Researcher: The target is a DUF2383 domain-containing protein from Flavobacterium.

Target sequence: MNPEIAINVLNSFIIINNDRIERYKVASRDITNYSLKKAFENFQKTSQKCKMELSKEIIKLGGTPLQDKSSFNSVSKFWLAVKNNFIYKDIKKLISSCEINENEVMKTYYDTIYSNRDLLTDNQQLMLSEQYFSINTEHYEIKSFKDNFFISAV

Starting minibinder: DMEKEIEDYIKEFERLYKIAKDNGNDEAVDLAERGLSKLKEALEKFRSTDDEDKKEFLAKQAKEYFDFYLVYIKKALRR

Folding the sequences together gives this model.
């Protein structure tokens, strides 16, 4: 087993979850729809749980978790979508941006697990796949909100 | 039919749980419990919605849980 490769892979997921937490934190501040706001808060909690699980495994491998590391460009681009929702009252564009970001998260989880399946332990693969399933469920919730807001009469 | 499929997945994991418990295989017991928790949650949500698209998603999700956990339960039982 090469722990440095596993540590690097697990830390890449910490960064993804940090970015996800920040995106939903920023988005939830300006949301008035209670169900959507609660969903965004729950998505933050899911990614916090994922980070805790990833951090514990990284520490067990002798690594240092990147707890505060985030992708500057990803968060900055999403902040513009949030500002547009505030200025133009365009909740549909905000939700569509969230859906796109969730697709990217899910694709990264799937591709990274698959590419590294021979380098990760069964427990590490199990942990990552359970995180993927949780995020996939929340991706479906975003799609459901998108459909509901397309029907909305304003 | 989709509901019966999820019920059948649960039934199979309950069978494997009993085998793991009888063998004193703590790893397989833990995996079966985790798989059962996910499948039972999916079934509860399936029964509580009238939305056919959501039912289809939950049935697909349950199949994915079943196929995924089954691999690891069987690996643990071979040890």
């Amino acid at each position: 087993m090469n722990p440095e490769i596993a540590i690097n892979v697990l830390n890449s997921f910490i960064i993804i979850n940090n970015d996800r937490i920040e995106r939903y934190k920023v988005a939830s501040r300006d949301i008035t729809n209670y169900s959507l706001k609660k969903a965004f808060e729950n998505f933050q909690k899911t990614s916090q749980k994922c980070k805790m699980e990833l951090s514990k495994e990284i520490i067990k491998l002798g690594g240092t978790p990147l707890q505060d590391k985030s992708s500057f460009n990803s968060v900055s681009k999403f902040w513009l979508a949030v500002k547009n929702n505030f200025i133009y009252k365009d909740i549909k564009k905000l939700i569509s941006s969230c859906e796109i970001n969730e697709n990217e998260v899910m694709k990264t989880y799937y591709d990274t697990i698959y590419s590294n399946r021979d380098l990760l332990t069964d427990n590490q693969q199990l942990m990552l796949s359970e995180q993927y399933f949780s995020i996939n469920t929340e991706h479906y919730e975003i799609k459901s909100f998108k459909d509901n807001f397309f029907i909305s009469a304003v | 039919d989709m509901e019966k499929e999820i019920e059948d997945y649960i039934k199979e994991f309950e069978r494997l749980y009993k085998i793991a418990k009888d063998n004193g295989n703590d790893e397989a017991v833990d995996l079966a419990e985790r798989g059962l928790s996910k499948l039972k949650e999916a079934l509860e949500k399936f029964r509580s919605t009238d939305d056919e698209d959501k039912k289809e998603f939950l049935a697909k999700q349950a199949k994915e849980y079943f196929d995924f956990y089954l691999v690891y339960i069987k690996k643990a039982l071979r040890r």

All structures and binding effects here are predictions from computer models, not measurements.

The first candidate carries R34E/R79I. How does it fare?

Modeller: It is expected to be a weaker binder than the start. Binder R34, in helix 2, and R79, at the chain's end, form salt bridges with target E130 and D122. Neither replacement can pair with an acid, a plausible cause, though the candidate has no reliable pose to inspect.

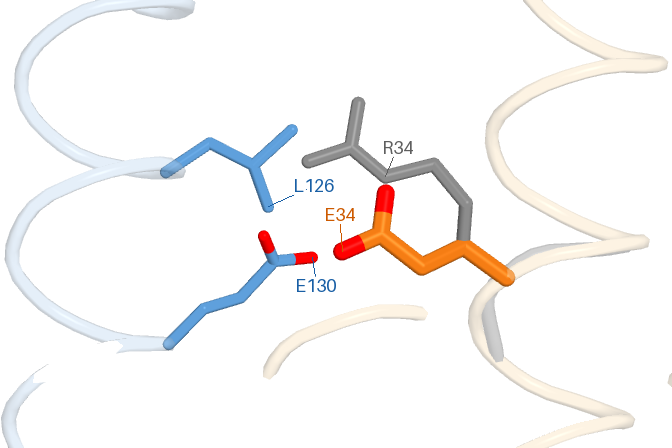
R34E overlaid on the earlier pose near L126 and E130, with the old side chain gray, the new one orange and target residues blue. Throughout, dashed lines are the polar contacts of just the one model drawn; some don't hold up in repeat predictions, and the text doesn't count them.

Researcher: What about L31W/F68M?

Modeller: That is far inferior by the score. Binder L31 rests on target L126, while F68, in helix 3, covers L126, S129 and F133. Bulky tryptophan and flexible methionine may fit this patch poorly, but their placement is uncertain.

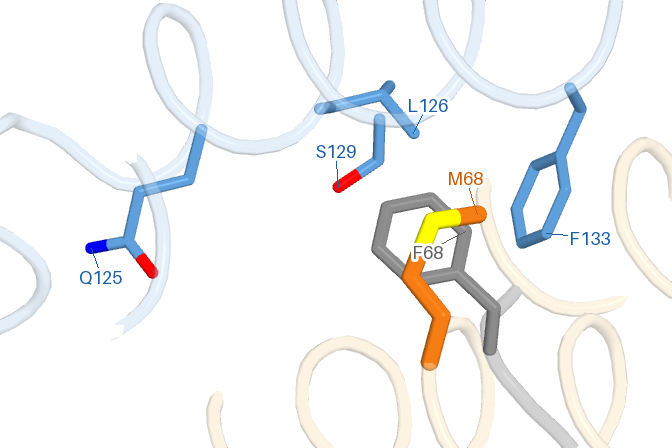
F68M beside target Q125, L126, S129 and F133.

Researcher: And D30K/K54Y/Y65R?

Modeller: This is expected to be a much stronger binder and becomes the incumbent. In helix 3, R65 keeps the tyrosine's contact with target F133 and adds a salt bridge to E130, which binder R34 gives up. Arginine suits both neighbours, with its greasy stem and charged tip. Y54, like the lysine, packs against target Y140 and makes a backbone hydrogen bond to it, but offers a ring. Position 30 has no lasting contact either way. No mutation can be credited alone.

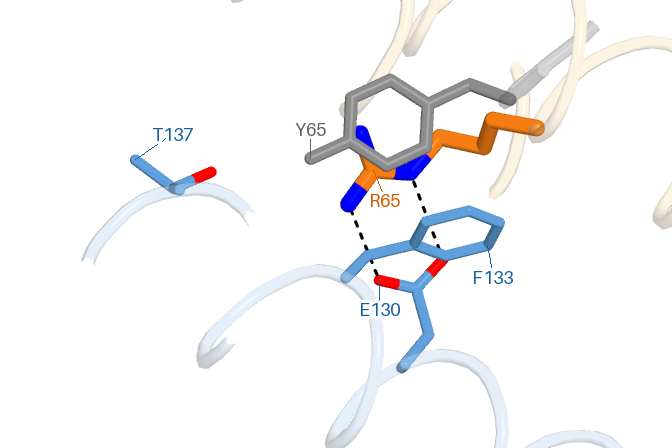
Y65R with target E130, F133 and T137.

Researcher: Building on that, what does D53E/F57E do?

Modeller: Predicted binding is much weaker, with no dependable pose. Binder D53 only grazes target Y140, but F57 lies across N136, T137 and Y140. Trading that ring for a charge is the likelier problem.

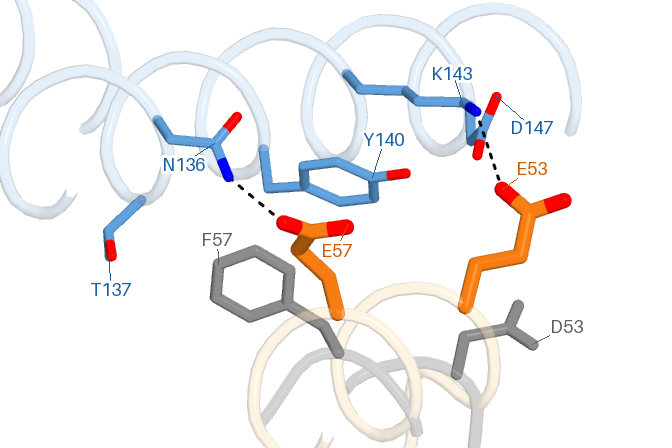
F57E and D53E near target N136, T137, Y140, K143 and D147.

Researcher: How does F57Y/Q61R/F68Y compare?

Modeller: By the score it is far inferior, and the complex is uncertain. Binder Q61, midway along helix 3, hydrogen-bonds to target N136, T137 and the F133 backbone. Arginine may not fit that network, and the hydroxyls added at 57 and 68 could crowd the rings' packing.

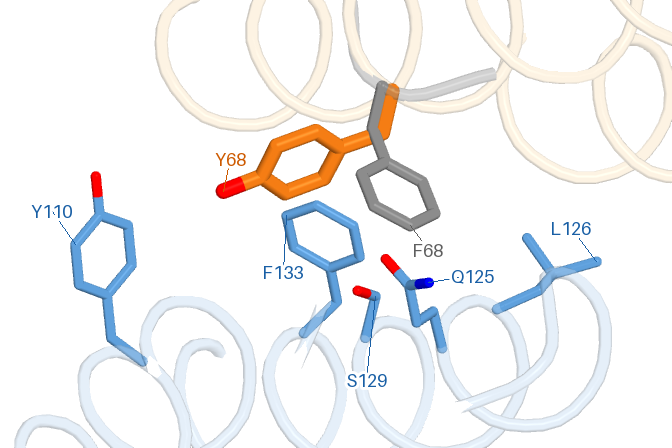
F68Y overlaid on the earlier pose near target Y110, Q125, L126, S129 and F133.

Researcher: Take Y54F/E64K/Y69H.

Modeller: It is expected to bind more weakly. Binder F54 packs on target T137, Y140 and E141 but loses the backbone hydrogen bond, and K64 hardly reaches F133, where glutamate packed. H69 retains the tyrosine's contacts with target L126 and E130. Binder K38 also nears target K49, a possible repulsion.

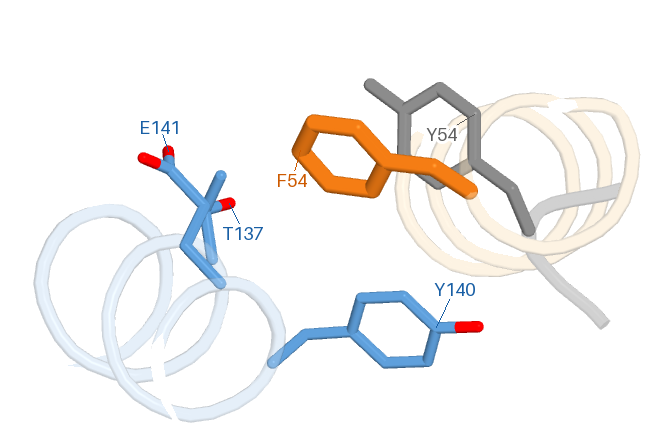
Y54F among target T137, Y140 and E141.

Researcher: What happens with L31E/K38A/R65G?

Modeller: A much weaker binder is expected, with no convincing pose. Binder L31 now only brushes target L126, but K38 and R65 both contact E130. Removing them strips two positive charges from beside that acid, and glycine may loosen helix 3.

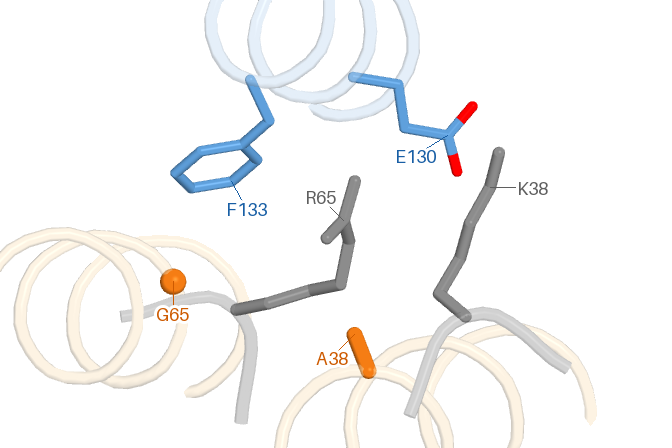
R65G and K38A near target E130 and F133.

Researcher: And D51E/F57R/Q61N?

Modeller: This one is far inferior by the score and cannot be placed reliably. Binder D51, in a loop, scarcely meets target Y140. More likely, losing the F57 ring and shortening Q61 undermines the contacts around target N136 and T137.

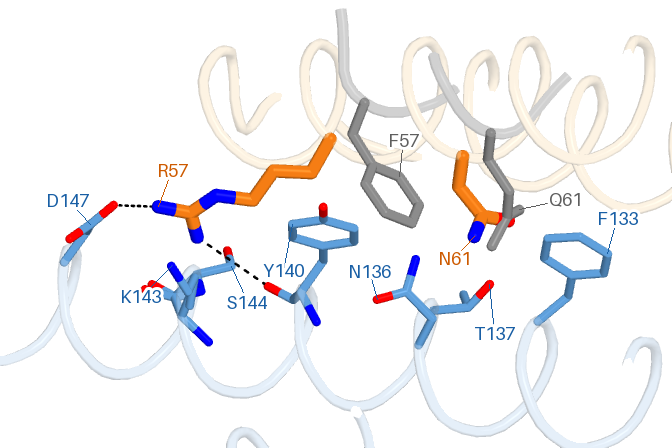
F57R and Q61N with target F133, N136, T137, Y140, K143, S144 and D147.

Researcher: What comes of Y72L/K75R?

Modeller: It is superior by the score, so it becomes the incumbent. Late in helix 3, L72 gives up the tyrosine's hydrogen bond to target Q125, stays against D122 and reaches L126, a natural hydrophobic partner. R75 preserves the salt bridge to D122, and binder E64 gains a hydrogen bond to target Y132. Either mutation could be responsible.

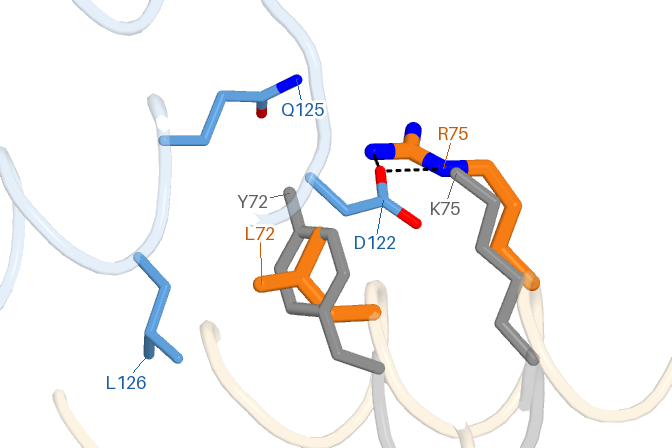
Y72L and K75R beside target D122, Q125 and L126.

Researcher: How about E27W/L31Y/Q61L?

Modeller: Binding is expected to be much weaker. In helix 2, W27 removes an acid from beside target D122 and packs on N123, while Y31 hydrogen-bonds to N123 and packs on L126. But binder L61, though still against target F133 and N136, cannot make glutamine's hydrogen bonds, which probably outweighs those gains.

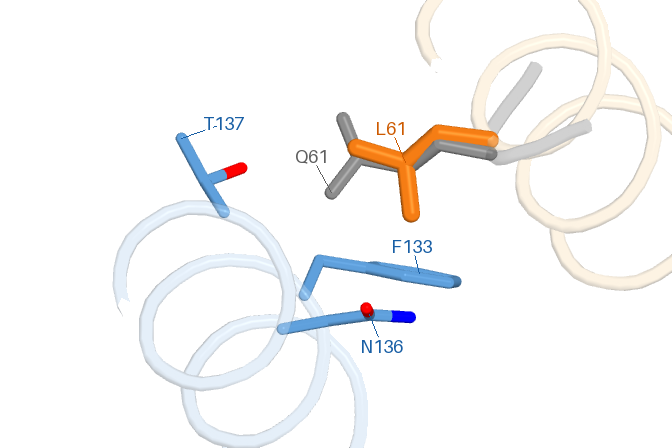
Q61L with target F133, N136 and T137.

Researcher: And K38Q/E64A/R65F?

Modeller: The score rates it inferior. Binder A64 and F65 still pack on target F133, but the hydrogen bond to Y132 goes. Target E130 loses its salt bridges from 38 and 65 and its contact with binder Y69. New polar contacts elsewhere apparently do not compensate.

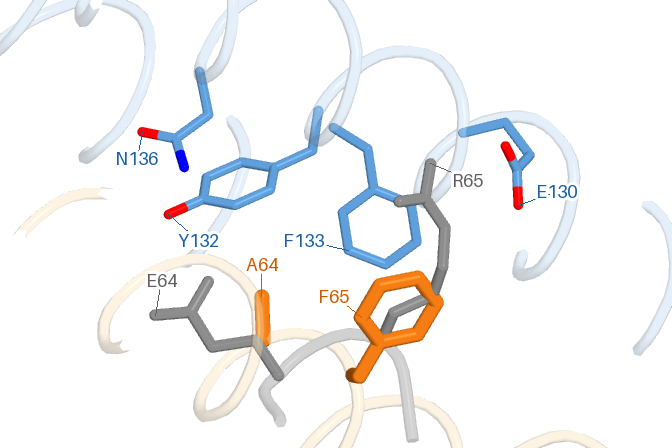
E64A and R65F near target E130, Y132, F133 and N136.

Researcher: What does R34P/D51N/L72S give?

Modeller: It is about level by the score, and the incumbent stays. Binder positions 34 and 72 both let go of target L126, but L31 packs there and S72 hydrogen-bonds to D122, perhaps balancing the loss. N51 remains marginal.

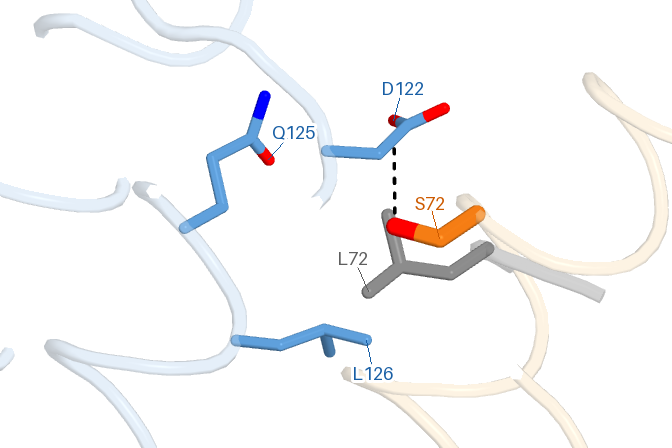
L72S beside target D122, Q125 and L126.

Researcher: Consider E27N/Y54W/Y69W.

Modeller: That is expected to be a weaker binder. N27 removes the like charge near target D122, and W69 keeps the contacts with L126 and E130. W54 loses its backbone hydrogen bond to target Y140, though binder D53 gains one. The contacts offer no clear explanation.

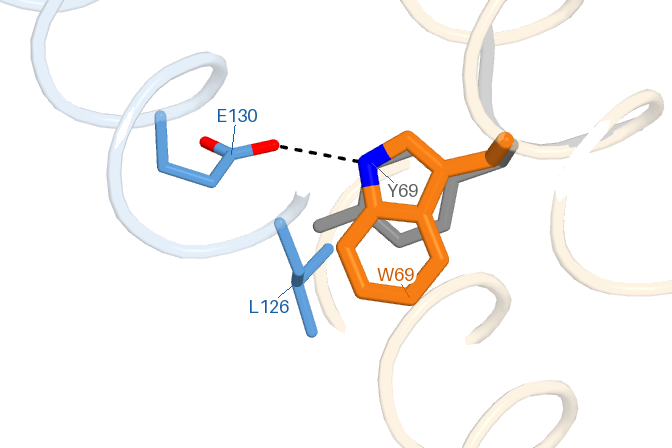
Y69W against target L126 and E130.

Researcher: What about D51E/Y69H?

Modeller: It comes out inferior by the score. Binder 51 still only skims target Y140, while H69 keeps L126 but loses E130. Histidine reached that acid in the earlier candidate, so the shorter ring may hold it less dependably than tyrosine.

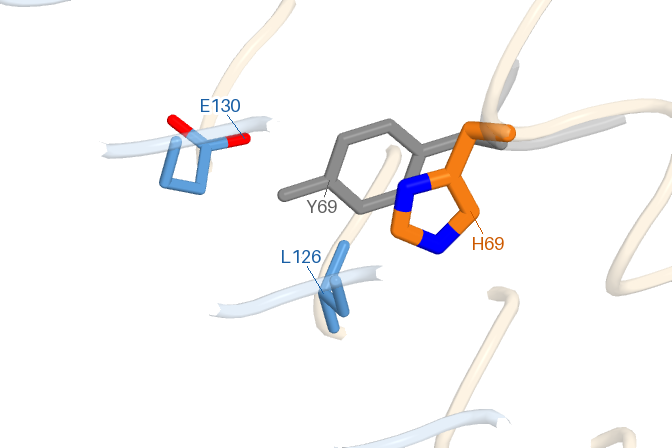
Y69H near target L126 and E130.

Researcher: And Q61L/E64I/R79S?

Modeller: Expect a much weaker binder. L61 again forfeits the central hydrogen bonds, I64 loses the one to target Y132, and S79 drops the salt bridge to D122. Both new hydrophobic side chains touch target F133, suggesting that packing alone cannot replace these polar contacts.

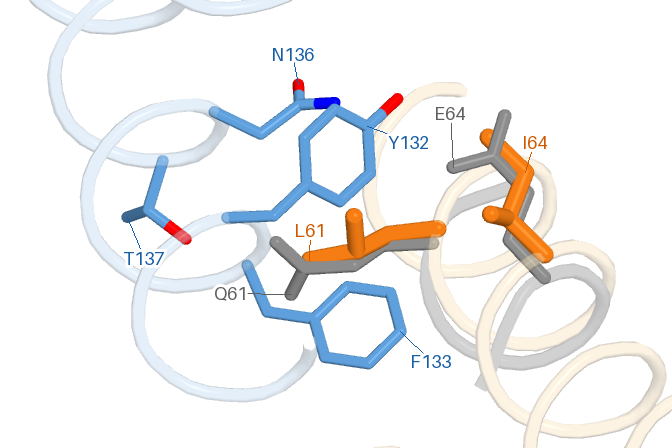
Q61L and E64I with target Y132, F133, N136 and T137.

Researcher: How does K38I/R65P/L72I do?

Modeller: It is far inferior by the score, with no trustworthy pose. Both salt-bridge partners of target E130 are removed, and proline may kink helix 3. The effect of isoleucine at binder 72, where leucine meets target D122 and L126, cannot be separated out.

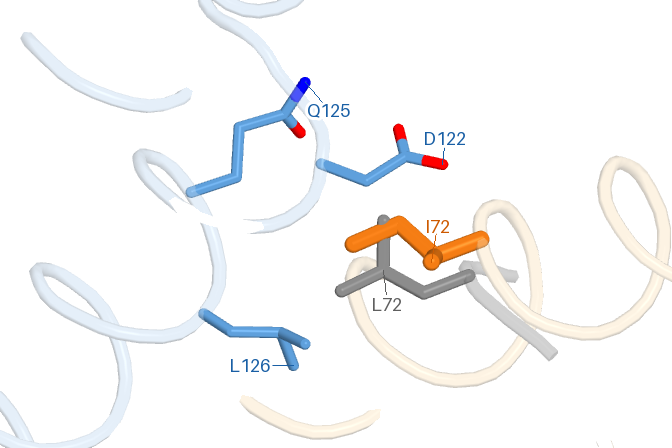
L72I near target D122, Q125 and L126.

Researcher: What of D51E/F57E/F68W?

Modeller: The prediction is for much weaker binding. Binder E51 has no steady contact. E57 hydrogen-bonds to target N136 and touches Y140 but leaves T137, while W68 shifts from Q125, L126 and S129 to I113 and F133. Binder Q61 loses its bonds to N136 and the F133 backbone, so the centre seems disturbed.

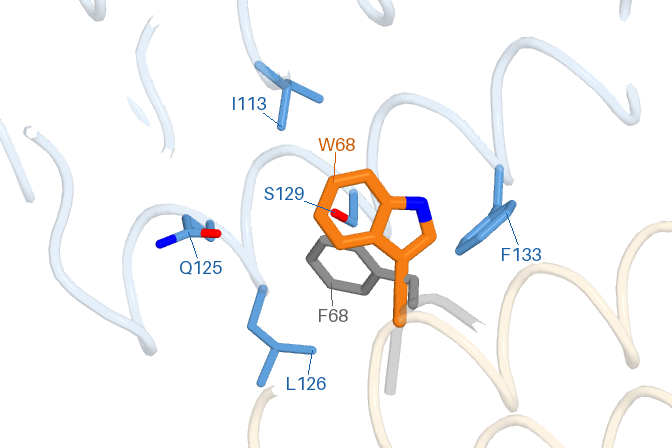
F68W among target I113, Q125, L126, S129 and F133.

Researcher: And R34M/D53S?

Modeller: Expected binding is essentially unchanged, so neither mutation is kept. Binder M34 packs on target L126 as arginine did, suggesting the charge there is now dispensable. S53 adds a hydrogen bond to target Y140 without evident benefit.

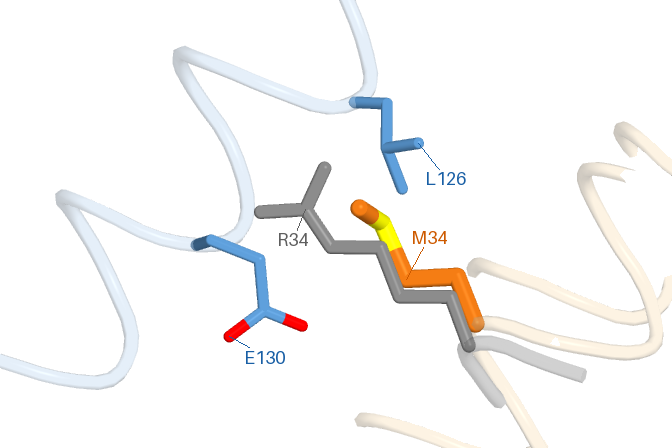
R34M near target L126 and E130.

Researcher: What does D51Q/F57L do?

Modeller: The score places it far below the incumbent. Binder Q51 gains a hydrogen bond to target Y140, but L57 no longer reaches N136, and Q61 loses its bonds to N136 and T137. The phenylalanine may both cover this surface and brace the neighbouring glutamine.

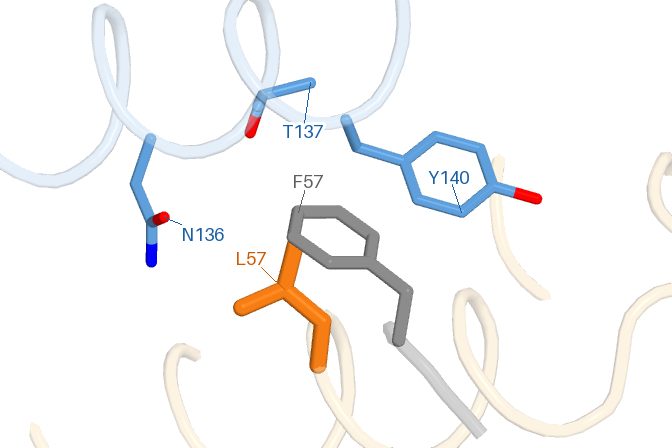
F57L with target N136, T137 and Y140.

Researcher: Which design is best overall?

Modeller: The one carrying D30K/K54Y/Y65R/Y72L/K75R. It is expected to be a much stronger binder than the start, and its interface is modelled with confidence.

Final sequence: DMEKEIEDYIKEFERLYKIAKDNGNDEAVKLAERGLSKLKEALEKFRSTDDEDYKEFLAKQAKERFDFYLVLIKRALRR

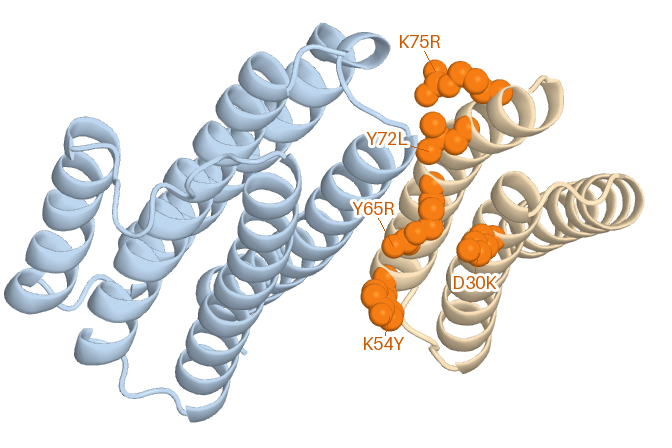
The final complex, with the target pale blue, the binder pale orange and the side chains that differ from the start as orange spheres.

Researcher: So what does this target want?

Modeller: The predictions favor an interface carried by binder helix 3. At its centre are F57, against target N136, T137 and Y140, and Q61, hydrogen-bonding alongside. They favor phenylalanine at 68 over target Q125, L126 and S129, tyrosines at 54 and 69 for Y140 and E130, and glutamate at 64 for Y132. The target's acids suit positive partners: binder K38 and R65 for E130, and R75 and R79 for D122. Leucine fits at 72, although serine seems tolerated, and 34, 51 and 53 look permissive.

The predictions argue against replacing F57, Q61 or F68, removing the charges around target E130, or putting glycine or proline at 65. Since every candidate combines mutations, these preferences for single positions remain inferences.